The target is ACICU_01724, a YcgL domain-containing protein from Acinetobacter baumannii.

Target sequence: MHCDIYRSSKKDEMYIYIARPNYPDETEQADPFEKVPEAVLQAFGRATFVMHLELAPTRKLARVNVLHVLDSLQTKGFFIQMPPEGLINPNAVEPEGLRGA

The site combines a largely hydrophobic patch of strand residues (Ile5, Tyr15, Val50, Met51 and Leu53) with charged surroundings. Arg7 lies on a strand, Asp12 and Glu13 sit in an acidic loop, and a basic loop runs from Arg59 to Arg63.

The starting design is a helical minibinder of 94 residues: SRRELFRDLKDLMRQITIVEDKKEALSLIMKVAKKHGLSPDEFIRSLLRMIRSDRSLSKGHKRRAFRRILEALEGEIGEEKAVRAWRELKRILQ

Here is the predicted structure of the unmutated complex.
Amino acid sequence: MHCDIYRSSKKDEMYIYIARPNYPDETEQADPFEKVPEAVLQAFGRATFVMHLELAPTRKLARVNVLHVLDSLQTKGFFIQMPPEGLINPNAVEPEGLRGA
Amino acid sequence: SRRELFRDLKDLMRQITIVEDKKEALSLIMKVAKKHGLSPDEFIRSLLRMIRSDRSLSKGHKRRAFRRILEALEGEIGEEKAVRAWRELKRILQ
Repeated sequence: MHCDIYRSSKKDEMYIYIARPNYPDETEQADPFEKVPEAVLQAFGRATFVMHLELAPTRKLARVNVLHVLDSLQTKGFFIQMPPEGLINPNAVEPEGLRGA
Repeated sequence: SRRELFRDLKDLMRQITIVEDKKEALSLIMKVAKKHGLSPDEFIRSLLRMIRSDRSLSKGHKRRAFRRILEALEGEIGEEKAVRAWRELKRILQ
């Protein structure tokens, strides 16, 4: 399954994935956000294209489970990736190998 | 140009935190480095210069994306240079 990924103007590292069923056809979609509820669009702000990806159950994404993304795209036509947040763990650390000598 | 390089580096910083595969991450990095004629060392220096002047990416985003870039490039620059580059990032982002 092919999708296009856009970034939010309101939150850094907030992304929306949109199914692109006509890939590789360059015919422009009339409204790529047609299936996205208005409240979601208002919270997301202006969408800026980041990249196209081909998704498959075997593909790994850095911060989200690809199976959840595929399910959301198939059932809703979009998927929202929230920015990473430190929960209540102020001790989140950098990788040990990259910290200091 | 420097403006075009910084735009491409920012785009890369956004893309690199989406993909997990190290080979794909390196491909994204090398595409930018090749376009601008940069060695791995020059690429890291340019990236740090962009990060220092940028106001659009959060500190957390910069930290996570730079870590991914260094992990992908470690085979090309070696661990010692990667550790030094990471130390410089921490200093910039305090």

Its first helix lies against the target's strands, while its Ser58, His61 and Arg64 meet the acidic loop. All structures and binding effects described here are computed by a model, not measured. Each trial makes one mutation in the current lead, the best design so far.

## Trial 1: V83F

With V83F on the binder, predicted affinity decreases relative to the starting design. Val83, in helix 5, has no lasting contact with the target. The larger phenylalanine reaches Glu96 and Gly97 in the target's C-terminal tail, and binder Arg63 and Arg67 also gain tail contacts. Extra contacts evidently need not improve a design, and Val83 stays.

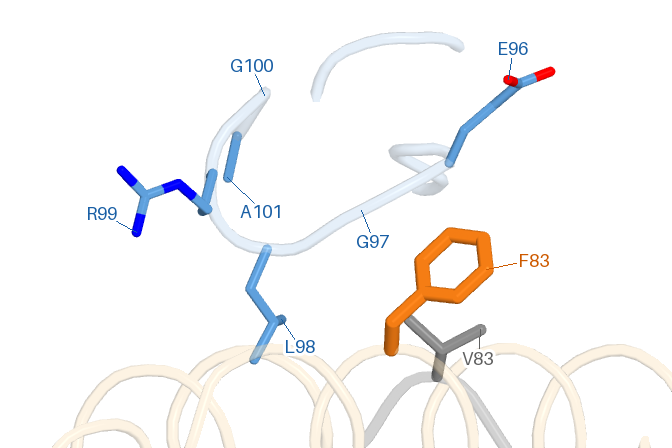
V83F beside target residues Glu96 to Ala101, with the old side chain gray, the new one orange and the target's residues blue. These views use one predicted model apiece and draw its polar contacts as dashes; the text counts only contacts that most of the models share.

## Trial 2: R14W

R14W gives a binder predicted to be on par with the current lead. Arg14, in helix 1, rests against target Arg7, bringing like charges together. Tryptophan removes that pairing, lies against target Arg7, Tyr15 and Val50, and hydrogen-bonds to Asp12. Binder Thr17 also gains a hydrogen bond to target Tyr15. These attractive-looking changes bring no net benefit, so the mutation is not kept.

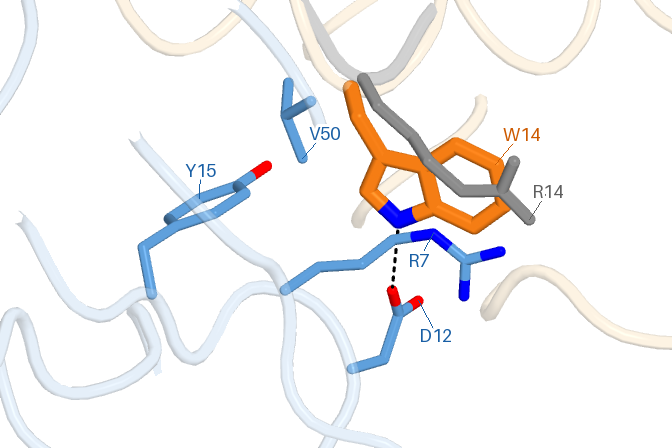
R14W with target Arg7, Asp12, Tyr15 and Val50.

## Trial 3: A82V

Computed affinity after A82V stands level with that of the current lead. Ala82, in helix 5, only grazes target Leu98, whereas the bulkier valine settles against it. The pairing is suitably hydrophobic, but this tail contact seems to be worth little. Ala82 remains.

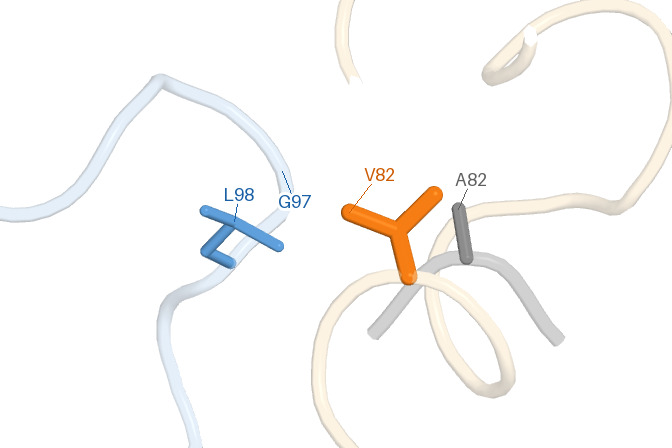
A82V with target Gly97 and Leu98.

## Trial 4: R14T

With R14T, modelled affinity matches that of the current lead. The small, neutral threonine gives up arginine's contact with target Arg7 and sits against Tyr15 and Val50, while binder Thr17 again bonds to target Tyr15. Together with R14W, this suggests that removing the positive charge is not enough by itself. The lead is unchanged.

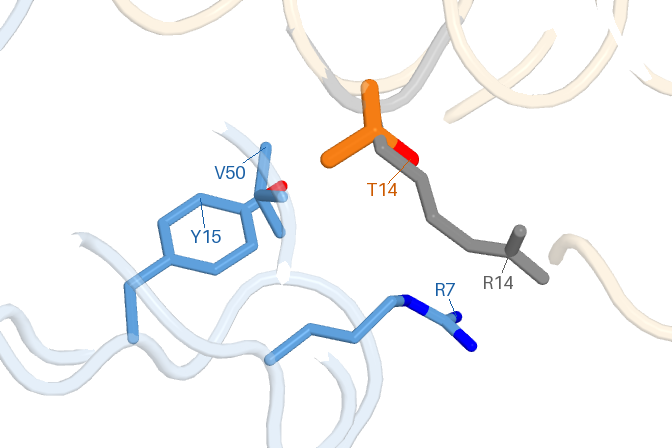
R14T with target Arg7, Tyr15 and Val50.

## Trial 5: T17L

T17L is predicted to make a far poorer binder than the current lead. Thr17, in helix 1, lightly brushes target Glu13, Tyr15, Ala62 and Arg63. Leucine presses against Glu13, and among other rearrangements binder Arg64 loses contact with target Pro84. A larger, nonpolar side chain probably fits poorly beside the acidic loop, so threonine stays.

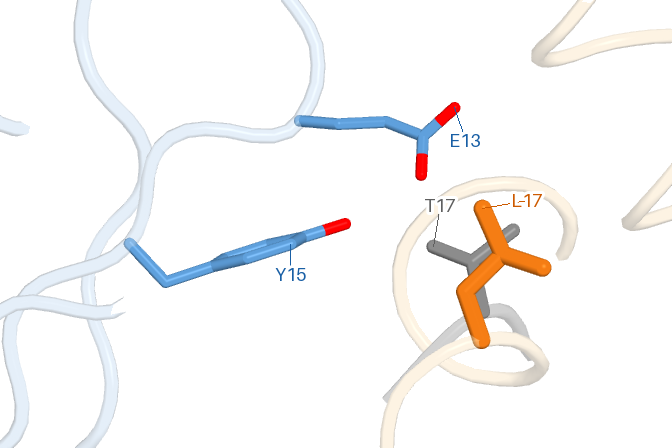
T17L with target Glu13 and Tyr15.

## Trial 6: H61R

Expected affinity after H61R falls far below that of the current lead. His61, in helix 4, hydrogen-bonds to target Asp12 and nestles against Asp12 and Glu13. Arginine might seem a natural partner for these acids, but the variant cannot be placed reliably on the target, leaving no new contacts to interpret. His61 is retained.

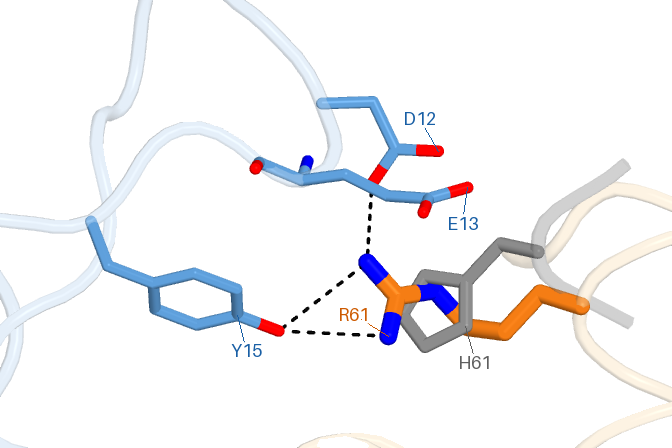
H61R with target Asp12, Glu13 and Tyr15.

## Trial 7: R14K

With R14K, predicted affinity drops sharply relative to the current lead. Lysine keeps the positive charge and still leans on target Arg7, but the backbone hydrogen bond to Tyr15 disappears. Binder His61 also loses its hold on target Asp12, as does the backbone of binder Ser58. This apparently conservative mutation may do its harm by loosening the grip on the acidic loop, and it is discarded.

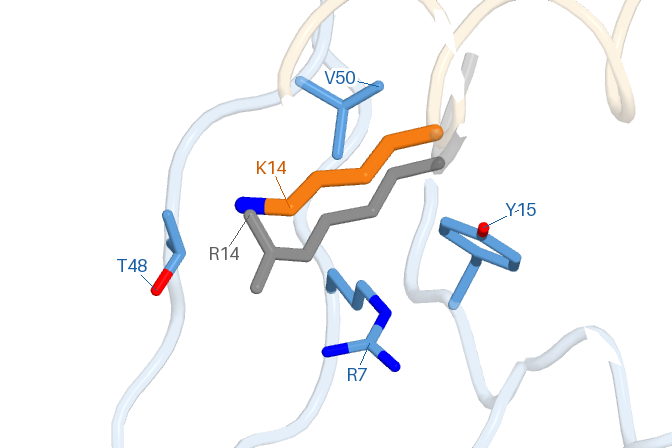
R14K with target Arg7, Tyr15, Thr48 and Val50.

## Trial 8: V19I

V19I is predicted to give a better binder than the current lead. Val19, in the loop after helix 1, only skims target Met51, Leu53, Arg59 and Ala62. Isoleucine keeps the branched shape and adds one carbon, enough to pack against Leu53. A snugger hydrophobic fit is the likely explanation, and this variant becomes the current lead.

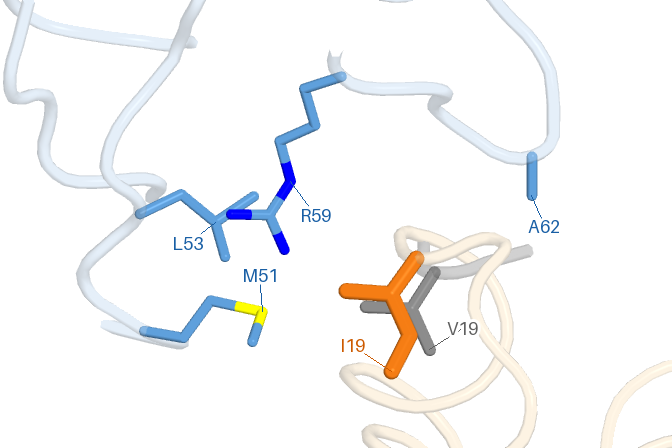
V19I with target Met51, Leu53, Arg59 and Ala62.

## Trial 9: K90N

Computed affinity after K90N stands below that of the current lead. Neither lysine nor asparagine at this helix 5 position holds a stable contact with the target. The binder nevertheless shifts, and its Lys59, Arg63 and Arg67 pick up contacts with the target's tail. The local contacts do not explain the loss. Lys90 stays.

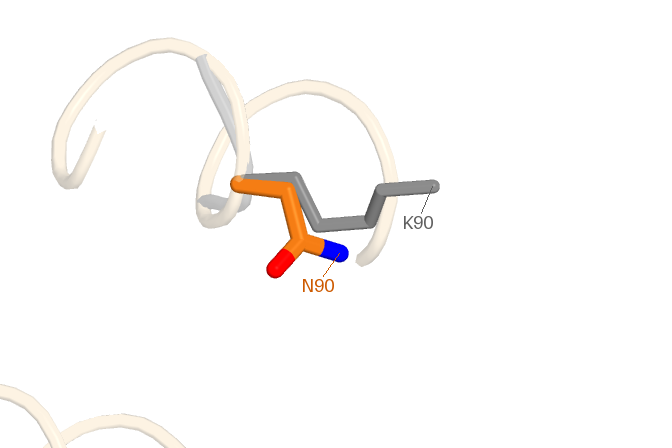
K90N, with the old binder laid onto the new pose and no target residue near enough to draw.

## Trial 10: H61R

With H61R, now alongside Ile19, modelled affinity decreases greatly relative to the current lead. Arginine replaces histidine's hydrogen bond to target Asp12 with a salt bridge, still touches Glu13 and hydrogen-bonds to Tyr15. However, the binder moves, and its Ser58 loses a backbone hydrogen bond to target Asp12. The longer side chain may satisfy the charge at the expense of the fit, and it is again set aside.

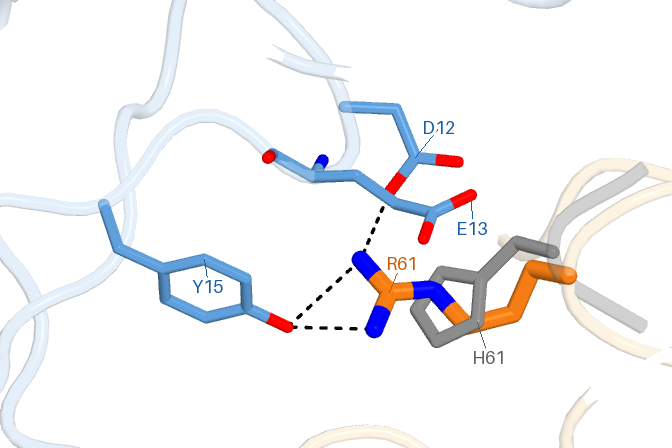
H61R with target Asp12, Glu13 and Tyr15.

## Trial 11: W86N

W86N is expected to make a slightly better binder than the current lead. In that lead, Trp86 of helix 5 rests on Ala101, the target's last residue, while the small, polar asparagine makes no persistent contact. The tail contact appears dispensable, though the reason for the small gain is unclear. W86N is carried forward with V19I.

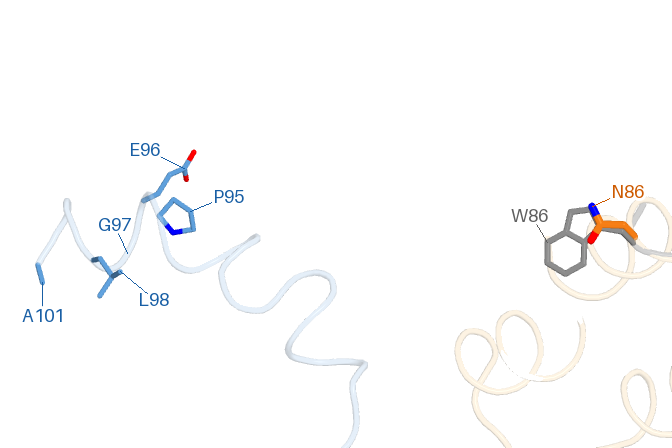
W86N with target Pro95, Glu96, Gly97, Leu98 and Ala101.

## Trial 12: S56K

Predicted affinity after S56K stands level with that of the current lead. Serine at this binder loop position is only marginally in touch with target Asp12, and lysine is too, forming no salt bridge despite its complementary charge. New contacts elsewhere with target Ile88 and Asn89 bring no evident benefit. Ser56 remains.

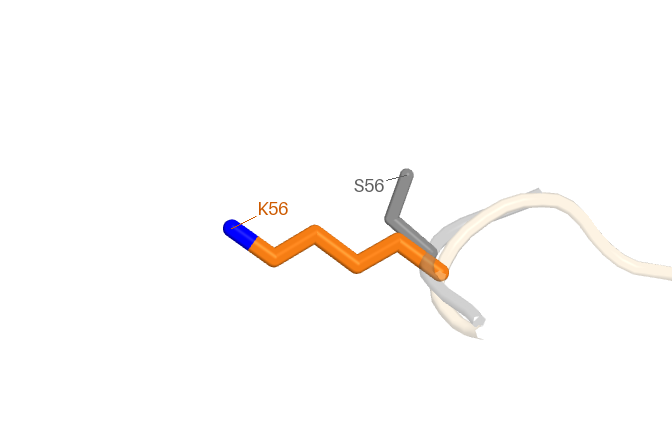
S56K, with the old binder laid onto the new pose and no target residue near enough to draw.

## Trial 13: L70A

With L70A, computed affinity matches that of the current lead. Leu70, in helix 4, touches target Leu98 in the starting design but has no regular partner in the current lead, and alanine finds none either. The side chain seems to contribute little to the interface, and the lead is unchanged.

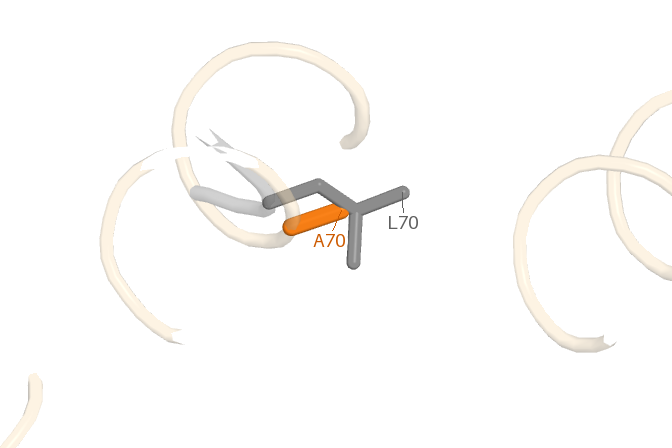
L70A, with no target residue near enough to draw.

## Trial 14: R14H

R14H is predicted to give a better binder than the current lead. Histidine, usually neutral, replaces the positive arginine beside target Arg7, fits against Arg7, Tyr15 and Val50, and hydrogen-bonds to Tyr15. Binder Thr17 bonds to target Tyr15 too, although binder Lys10 now brings its own charge near target Arg7.

Tryptophan and threonine offer much of this without improving an earlier lead. What sets histidine apart may be its side-chain hydrogen bond to target Tyr15, though the intervening mutations could also matter. R14H is kept.

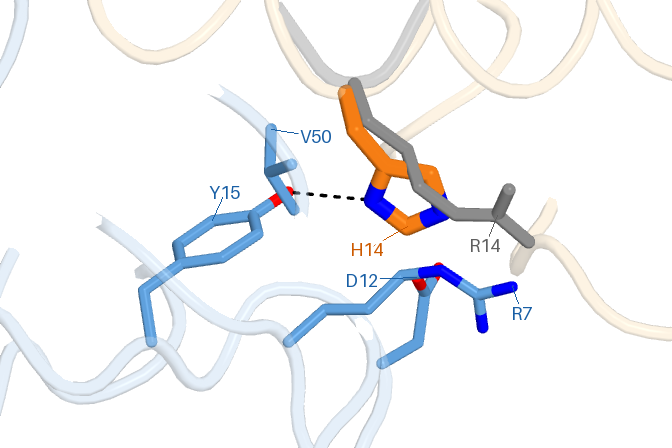
R14H with target Arg7, Asp12, Tyr15 and Val50.

## The resulting design

The best design combines V19I, W86N and R14H, and is predicted to bind far better than the start, with a confidently modelled interface.

Final sequence: SRRELFRDLKDLMHQITIIEDKKEALSLIMKVAKKHGLSPDEFIRSLLRMIRSDRSLSKGHKRRAFRRILEALEGEIGEEKAVRANRELKRILQ

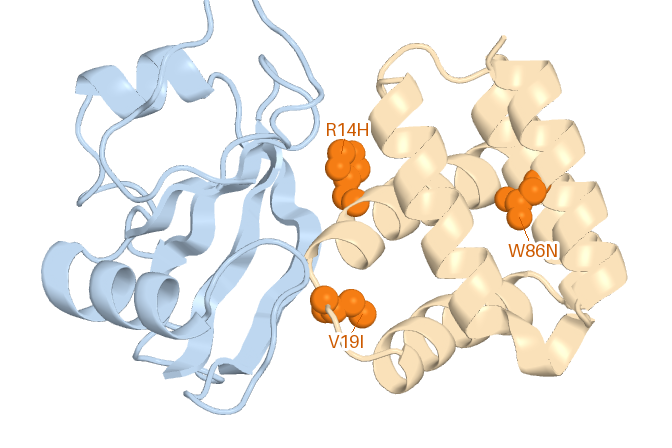
The whole final complex, with the target pale blue, the binder pale orange and the side chains that differ from the start as orange spheres.

## What this target wants from a binder

On the target's strands, the predictions favor close hydrophobic packing: binder Ile18 against Ile5, Tyr15 and Met51, and binder Ile19 against Met51 and Leu53. Beside target Tyr15, they favor compact hydrogen-bonding side chains, with histidine at binder position 14 and threonine at 17. Binder Gln15 bonds to the backbone of target Val50, while binder Glu20 and Glu24 meet the basic loop, although these residues, like Ile18, are untested by mutation.

At the acidic loop, the favored arrangement has binder Ser58 and His61 hydrogen-bonding to target Asp12, and binder Arg64 forming a salt bridge with target Glu13.

The predictions argue strongly against lysine at binder position 14, leucine at 17 and arginine at 61, and also disfavor phenylalanine at 83 and asparagine at 90. Added contacts with the target's tail bring no predicted gain, so a precise fit at the strands and acidic loop appears to matter more than a larger interface.